# Designing an antibody Fv against a ubiquitin-like protein

The target is a ubiquitin-like protein from Pectinidae.

Target sequence: MQIMVQAGTDGKTQLVDAEPSESMASLFQKISDQRGVEKQYLQIVYAGKTFRPGDARTDHKTIADLGMKDRSLVQLVTRLPGGQ

Starting Fv, with heavy chain (HC) and light chain (LC) each numbered sequentially: VH: QVQLQESGPGLVEPSGTLSLTCAVSGGSISSGNIWTWVRQTPGTGLEWIGEIFLLEFTDYNPSLKSRVTISVDKSKNQFSLKLSSVIAADTAAYYCARSDFSSDAYQYWGQGTLVTVSS VL: DIQMTQSPSSLSASVGDRVSITCRASQNIYIWLNWYQQKPGKAPKLLINAASNLQSGVPSRVSGSGSGTDFTLTISSLQSEDFATYYCQQTLYKPRTFGQGTKVEIK

Computed backbone of the complex, before any changes:
């Protein structure tokens, strides 16, 4: 299945191939690789909730556990060093 | 209310190109929806042909291989199906449909149009 | 491709009967299954999305249940307008696939 990843303000939507059984950690790694941004600077927002890489409560949950399906839309927030 | 209406030739010669248009009224073609072609025969039942979403991304049924093209003409508020190199098995009722990303279900359908591939 | 298998292929019933139609997916599709009703010469009509979410304007005698690979459409008290063919559809994987249909006929 594919996840639609939209960058926060005016970014184009990018498609990420993922299986429903993949972990959120795996999804973050795929987004990191696709965008060339280290994982630690990423957040995603889905269904009104914010997810961060390395959060022990959510990293192991699967994409399906969070209710994601083919073409679910996630918002991507990039937090660069310097607090901007 | 949003309404969809298929149009195009009802008869196509073998090895020719099936070309259909879905006119959208009561609403506009937007990036917030998924625009789909489905066909139906008594032998194969309902078969998903493919879809276009975000006005540019397409996904096609692998069974139709590279014979299919779906496109949008936003200025005419229409989306289209082309199926090349048609054979008798492509004889079917063809439907256009619309879904949204939240439900992933076809809430709106055209009335369907029969296309016959002459042998 | 995900194969969707409906049972039965057809059934005969009377007004007031309770009928159930099953749909089985060849692999886990979680809840991402839709049900459609189709009458002769008409396009399919969406009844249920995501296994159990009843569409606006669909009577409450129609319900859906199931998850994973096994799903059921139930009509609790069949009415004359319910005689039609019913299709399930999975939407988790591409290609999107439909069941072969179940025809509900007047007994």
């Amino acid at each position: 299945m594919q996840i639609m990843v939209q960058a926060g303000t005016d970014g184009k939507t990018q498609l990420v191939d993922a299986e429903p059984s993949e972990s959120m950690a795996s999804l973050f790694q795929k987004i990191s690789d696709q965008r060339g941004v280290e994982k630690q600077y990423l957040q995603i927002v889905y269904a009104g909730k914010t997810f961060r890489p390395g959060d022990a409560r959510t990293d192991h949950k699967t994409i399906a556990d969070l209710g994601m399906k083919d073409r679910s839309l996630v918002q991507l927030v990039t937090r660069l060093p310097g607090g901007q | 209310q949003v309404q969809l209406q298929e149009s195009g030739p009802g008869l196509v010669e073998p090895s020719g190109t099936l070309s259909l248009t879905c006119a959208v009224s009561g609403g506009s073609i937007s990036s917030g929806n998924i625009w789909t072609w489905v066909r139906q025969t008594p032998g194969t039942g309902l078969e998903w042909i493919g879809e276009i979403f975000l006005l540019e991304f397409t996904d096609y049924n692998p069974s139709l291989k590279s014979r299919v093209t779906i496109s949008v003409d936003k200025s005419k508020n229409q989306f289209s199906l082309k199926l090349s190199s048609v054979i008798a098995a492509d004889t079917a009722a063809y439907y256009c449909a619309r879904s949204d990303f939240s439900s992933d279900a076809y809430q709106y359908w055209g009335q369907g149009t029969l296309v016959t591939v002459s042998s | 491709d995900i194969q969707m298998t409906q049972s039965p292929s057809s059934l005969s019933a009377s007004v007031g009967d309770r009928v159930s139609i099953t749909c089985r997916a060849s692999q886990n599709i979680y809840i991402w299954l839709n049900w459609y009703q189709q009458k002769p010469g008409k396009a399919p009509k969406l009844l249920i999305n995501a296994a159990s979410n009843l569409q606006s304007g669909v009577p409450s005698r129609v319900s859906g249940s199931g998850s994973g690979t096994d799903f059921t459409l139930t009509i609790s008290s069949l009415q004359s307008e319910d005689f039609a063919t019913y299709y399930c559809q999975q939407t988790l994987y591409k290609p999107r696939t439909f069941g072969q249909g179940t025809k509900v006929e007047i007994k």

All structures and binding outcomes here are inferred by computation, not measured.

## Design 1: HC F57→L + LC L92→F

In the starting Fv, our first template, HC F57 rests against target L15, and LC L92 against target P20 and K69. The variant underperforms badly in silico. It has no reliable predicted pose, so its contacts are unknown. Leucine may cover L15 less well, or phenylalanine may crowd the P20 loop.

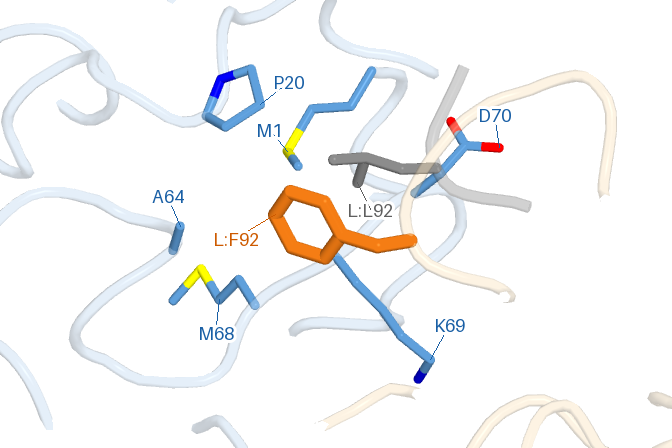
LC L92→F, with the old side chain gray, the new one orange, and target residues including P20 and K69 blue. These views use one predicted model apiece and draw its polar contacts as dashes; a bond that most other predictions lack is treated as absent in the text.

## Design 2: HC F57→W + LC Y93→L

HC F57 touches target L15, while LC Y93 lies against target P20. This pair also underperforms the template by a wide margin, and its binding mode is unresolved. Tryptophan could be too bulky, or the proline could lose a useful aromatic partner.

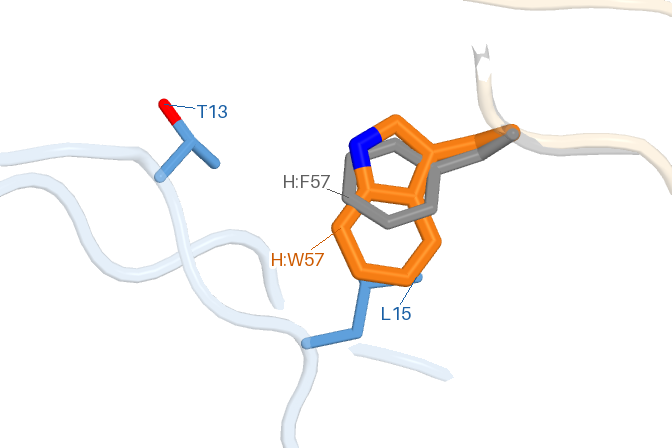
HC F57→W overlaid on the template's pose, near target T13 and L15.

## Design 3: LC L33→V + LC K94→R

LC L33 has no consistent target contact. LC K94 forms a hydrogen bond to target Q2 and a salt bridge to D70, close to the target's positive R71. The design outperforms the template in silico and replaces it.

LC R94 keeps the salt bridge and packs against Q2 and R71, although the hydrogen bond goes and the like charges remain close. LC L92 loses contact with target K69. Arginine's broad, flat guanidinium group may fit this loop better than lysine's tip. LC V33 still makes no steady contact, but an indirect contribution cannot be excluded.

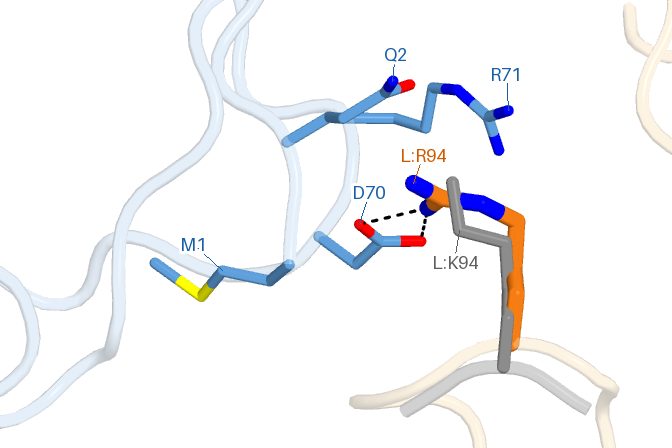
LC K94→R beside target Q2, D70 and R71.

## Design 4: HC E51→Y + HC F53→I

HC E51 forms a salt bridge with target R71, and HC F53 nestles against target M4, L15 and R71. In silico, the result strongly underperforms the template. No dependable pose emerges, plausibly because R71 loses both a countercharge and an aromatic neighbor.

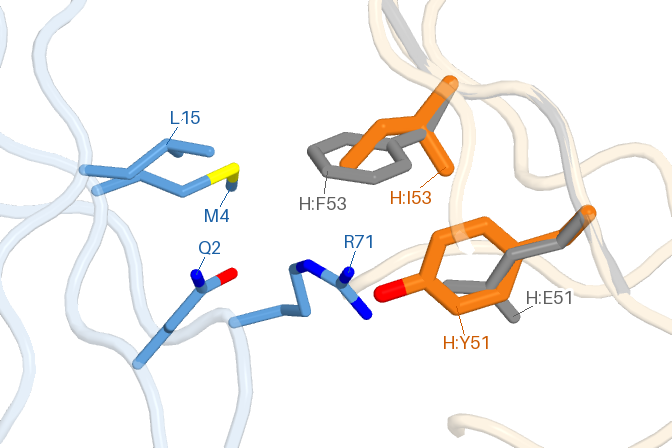
HC E51→Y + HC F53→I overlaid on the template's pose, with target M4, L15 and R71.

## Design 5: HC F53→E + LC R94→N

HC F53 covers target M4, L15 and R71, while LC R94 pairs with target D70 and touches Q2 and R71. The variant underperforms severely and cannot be placed with confidence. Likely costs are a carboxylate beside hydrophobic side chains and the removal of a charge partner for D70.

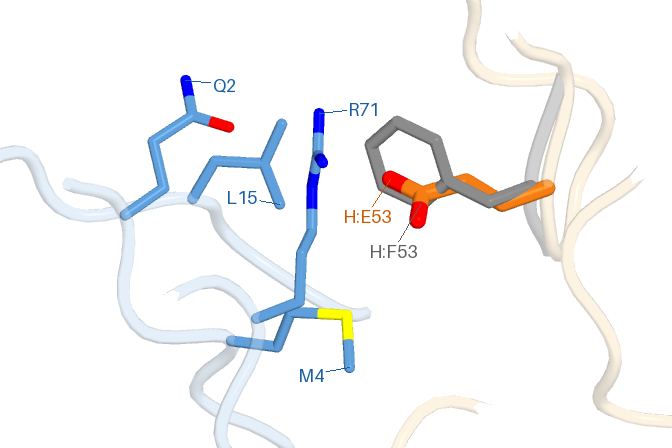
HC F53→E superimposed on the template's pose, near target M4, L15 and R71.

## Design 6: HC L54→N + HC S103→T

HC L54, in CDR-H2, touches target M4 and T13. HC S103, in CDR-H3, has no stable contact. Together the substitutions outperform the template in silico, and both are carried forward.

HC N54 stays against M4 and adds a hydrogen bond to T13, while HC T103 only grazes target K69. HC F57 gains contact with T13, and HC F101 loses contact with target R71. An amide plausibly suits threonine's polar character better than leucine does, though neither substitution is tested alone.

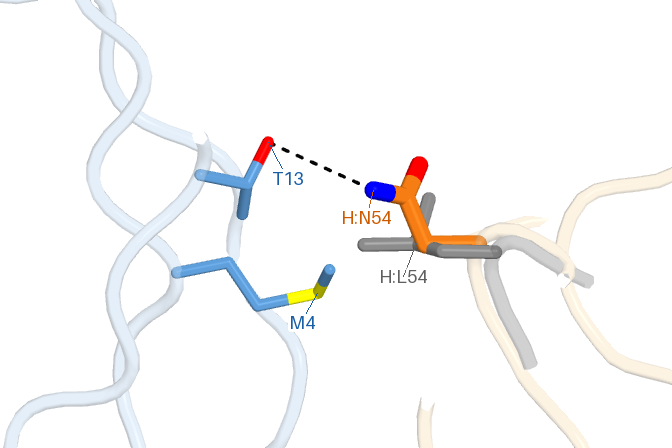
HC L54→N beside target M4 and T13.

## Design 7: LC L92→F + LC R94→Y

In the new template, LC L92 contacts target M1 and P20, and LC R94 bridges to target D70. Two aromatic replacements underperform heavily in silico, leaving no credible pose. Tyrosine cannot supply the salt bridge, and phenylalanine may again fit poorly at LC 92.

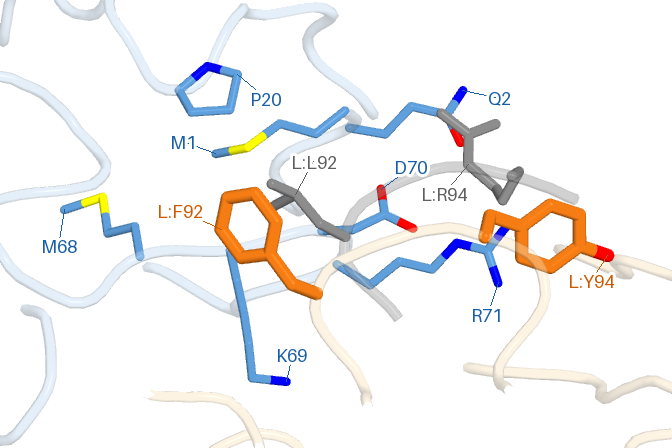
LC L92→F + LC R94→Y near target M1, P20 and D70.

## Design 8: HC I34→F + HC F57→L

HC I34 leans on target R71, and HC F57 spans target T13 and L15. The template far outperforms this variant, whose placement is uncertain. HC F57→L recurs from design 1, which suggests that the ring matters, but crowding at HC 34 could also be responsible.

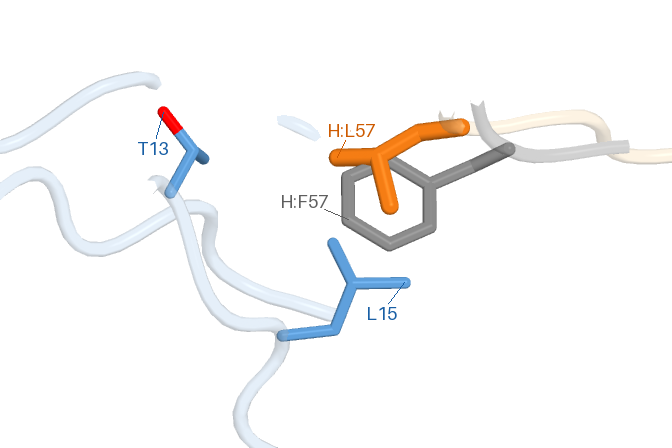
HC F57→L beside target T13 and L15.

## Design 9: HC E51→Q + LC W32→H

HC E51 pairs with target R71, and LC W32 lies along target K69. The design underperforms sharply in silico, with no trustworthy complex to inspect. Glutamine keeps glutamate's shape without its charge, and histidine offers lysine a smaller ring surface. Either loss could explain the result.

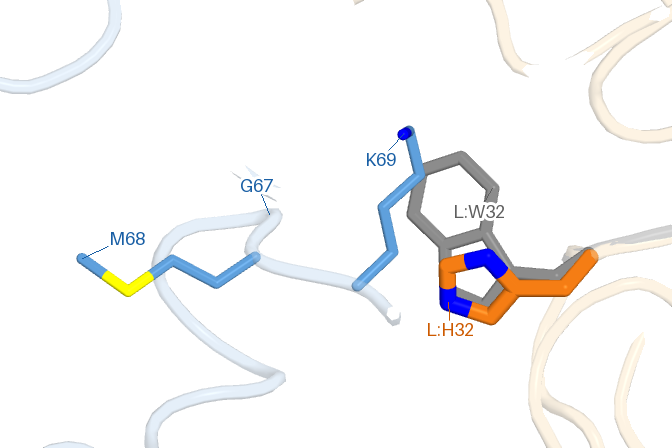
LC W32→H overlaid on the template's pose, near target G67, M68 and K69.

## Design 10: HC F53→T + LC R96→E

HC F53 meets target M4, L15 and R71. LC R96 forms a salt bridge with target D70 but also sits near the like-charged R71. This combination greatly underperforms the template and yields no convincing pose. Any relief of repulsion from R71 is probably outweighed by placing an acid near D70, removing the ring, or both.

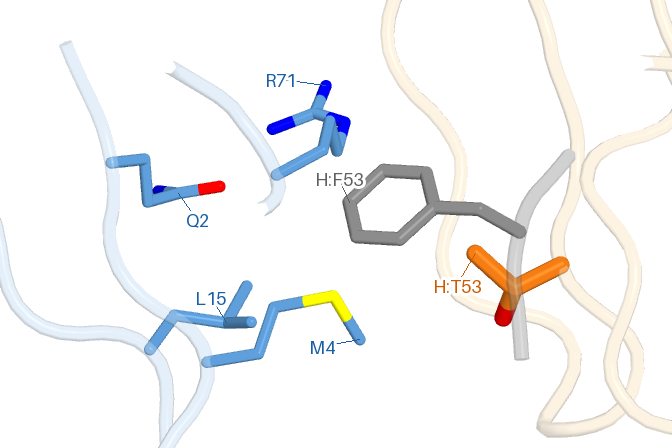
HC F53→T laid onto the template's pose, with target M4, L15 and R71.

## Design 11: HC F53→D + LC W32→H

HC F53 contacts target M4, L15 and R71, and LC W32 contacts target K69. By a large margin, the variant underperforms in silico. Its geometry is undetermined, but both substitutions trade a broad aromatic surface for a smaller polar one, which likely weakens packing.

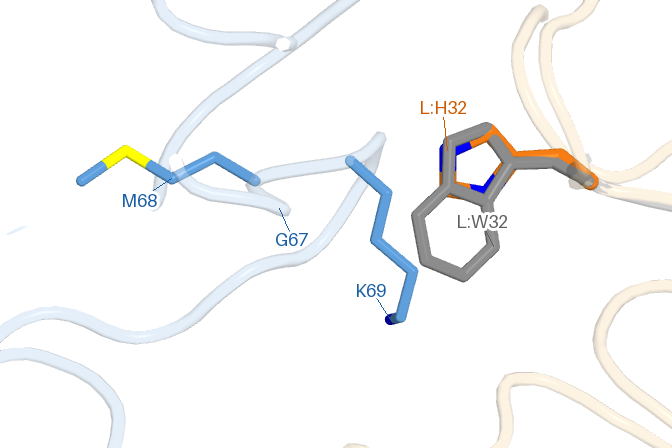
LC W32→H superimposed on the template's pose, beside target G67, M68 and K69.

## Design 12: LC Y30→R + LC L92→V

Both residues touch target P20, with LC Y30 also reaching target A64 and LC L92 reaching target M1. The pair underperforms the template steeply, and no clear binding mode is predicted. This largely nonpolar patch may disfavor arginine's charge, and valine may be too short.

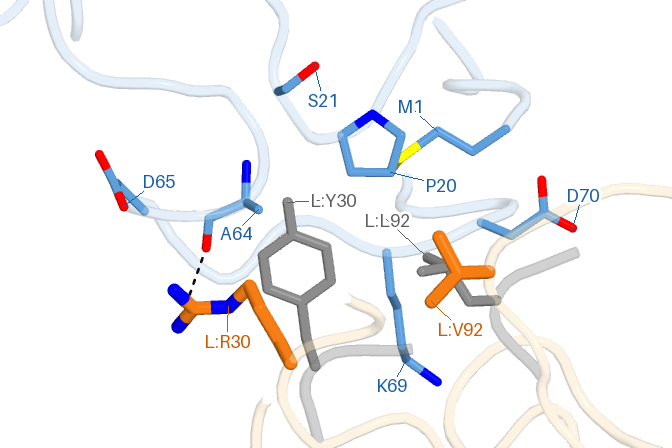
LC Y30→R + LC L92→V around target M1, P20 and A64.

## Design 13: HC F101→W + HC D104→M

HC F101 touches target M4 and makes a backbone hydrogen bond to target K69. HC D104 lies near another acid, target D70. In silico, the design underperforms drastically and lacks a reliable pose. Removing a possible repulsion is not enough here; the larger ring or the loss of aspartate may distort CDR-H3.

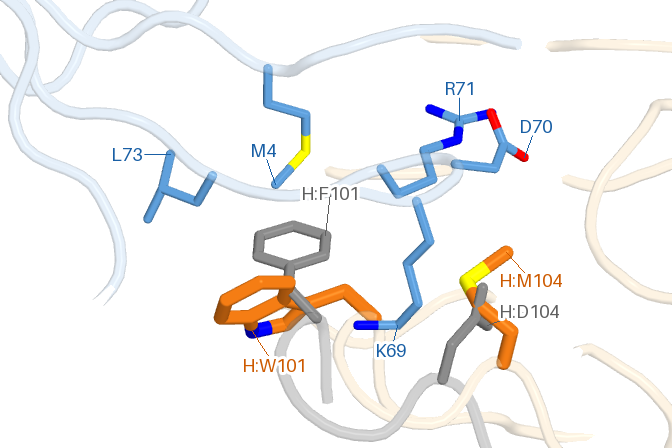
HC F101→W + HC D104→M near target M4, K69 and D70.

## Design 14: LC L92→M + LC R94→K

LC L92 sits against target M1 and P20, and LC R94 pairs with target D70. The variant underperforms the template in silico, though less severely than design 13.

LC M92 touches P20 and target K69 but not M1. LC K94 keeps the salt bridge, packs against D70 and regains its hydrogen bond to target Q2. Contacts around K69 shift: it gains a salt bridge with HC D104 and a backbone hydrogen bond with LC T91, but loses its bond to HC F101 and comes near the positive LC R96. HC D104 is no longer close to D70, and LC Y93 loses a hydrogen bond to target E19.

These mixed changes do not clearly explain the outcome. With design 3, the result suggests a preference for arginine at LC 94, though both comparisons include a second substitution.

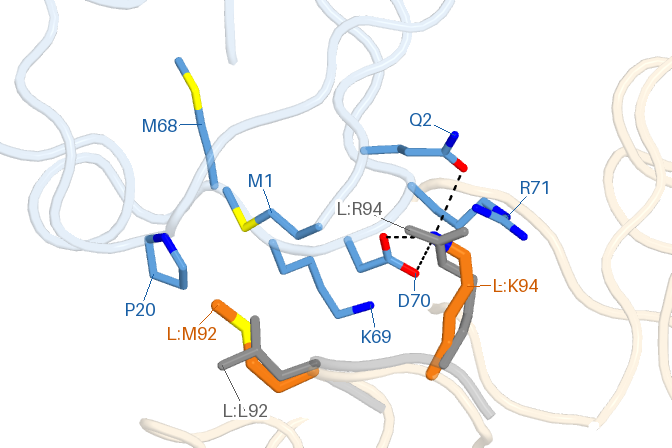
LC L92→M + LC R94→K with target M1, Q2, P20, K69 and D70.

## Design 15: HC D104→F + LC L92→I

HC D104 neighbors target D70, while LC L92 contacts target M1 and P20. The design underperforms the template by far, with no well-defined pose. Aspartate may support CDR-H3 in a way hydrophobic residues cannot, or isoleucine's branching near the backbone may fit poorly at LC 92.

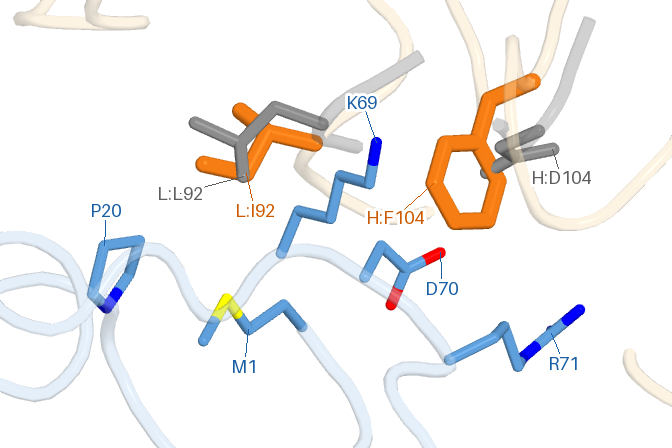
HC D104→F + LC L92→I near target M1, P20, K69 and D70.

## The resulting Fv: HC L54→N + HC S103→T + LC L33→V + LC K94→R

Design 6, which includes the substitutions of design 3, is the best overall. It far outperforms the starting Fv in silico, and its interface is predicted with moderate confidence.

Its sequence: VH: QVQLQESGPGLVEPSGTLSLTCAVSGGSISSGNIWTWVRQTPGTGLEWIGEIFNLEFTDYNPSLKSRVTISVDKSKNQFSLKLSSVIAADTAAYYCARSDFSTDAYQYWGQGTLVTVSS VL: DIQMTQSPSSLSASVGDRVSITCRASQNIYIWVNWYQQKPGKAPKLLINAASNLQSGVPSRVSGSGSGTDFTLTISSLQSEDFATYYCQQTLYRPRTFGQGTKVEIK

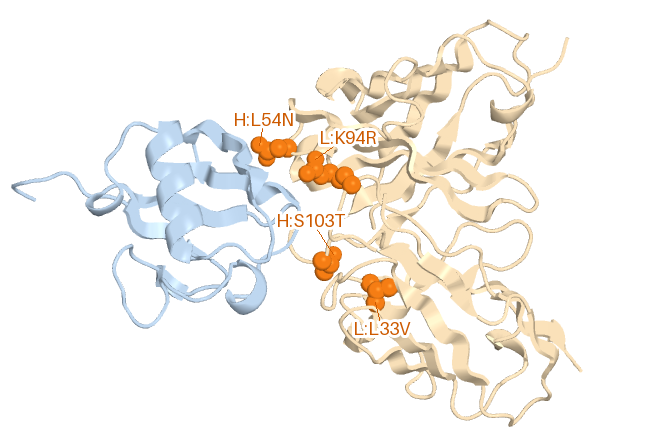
The whole complex, with the target pale blue, the Fv pale orange, and side chains that differ from the start as orange spheres.

## What this target wants from a binder

The predictions favor complementary charges around target D70 and R71: arginines at LC 94 and LC 96 for the aspartate, and the acids HC E51 and HC D59 for the arginine, with HC I34 packed alongside.

On the target's strands, they favor phenylalanines at HC 53, HC 57 and HC 101 over M4 and L15, with a small hydrogen-bonding residue, HC N54, beside T13. Around target P20 they favor the rings of LC Y30 and LC Y93 together with leucine at LC 92, while LC W32 gives target K69 a broad aromatic face.

The modelled results argue against neutralizing or reversing the salt-bridge charges, resizing the aromatics or making them polar, replacing LC L92 even conservatively, and putting a hydrophobic residue at HC 104. Because every design changes two positions, each single-residue preference remains an inference.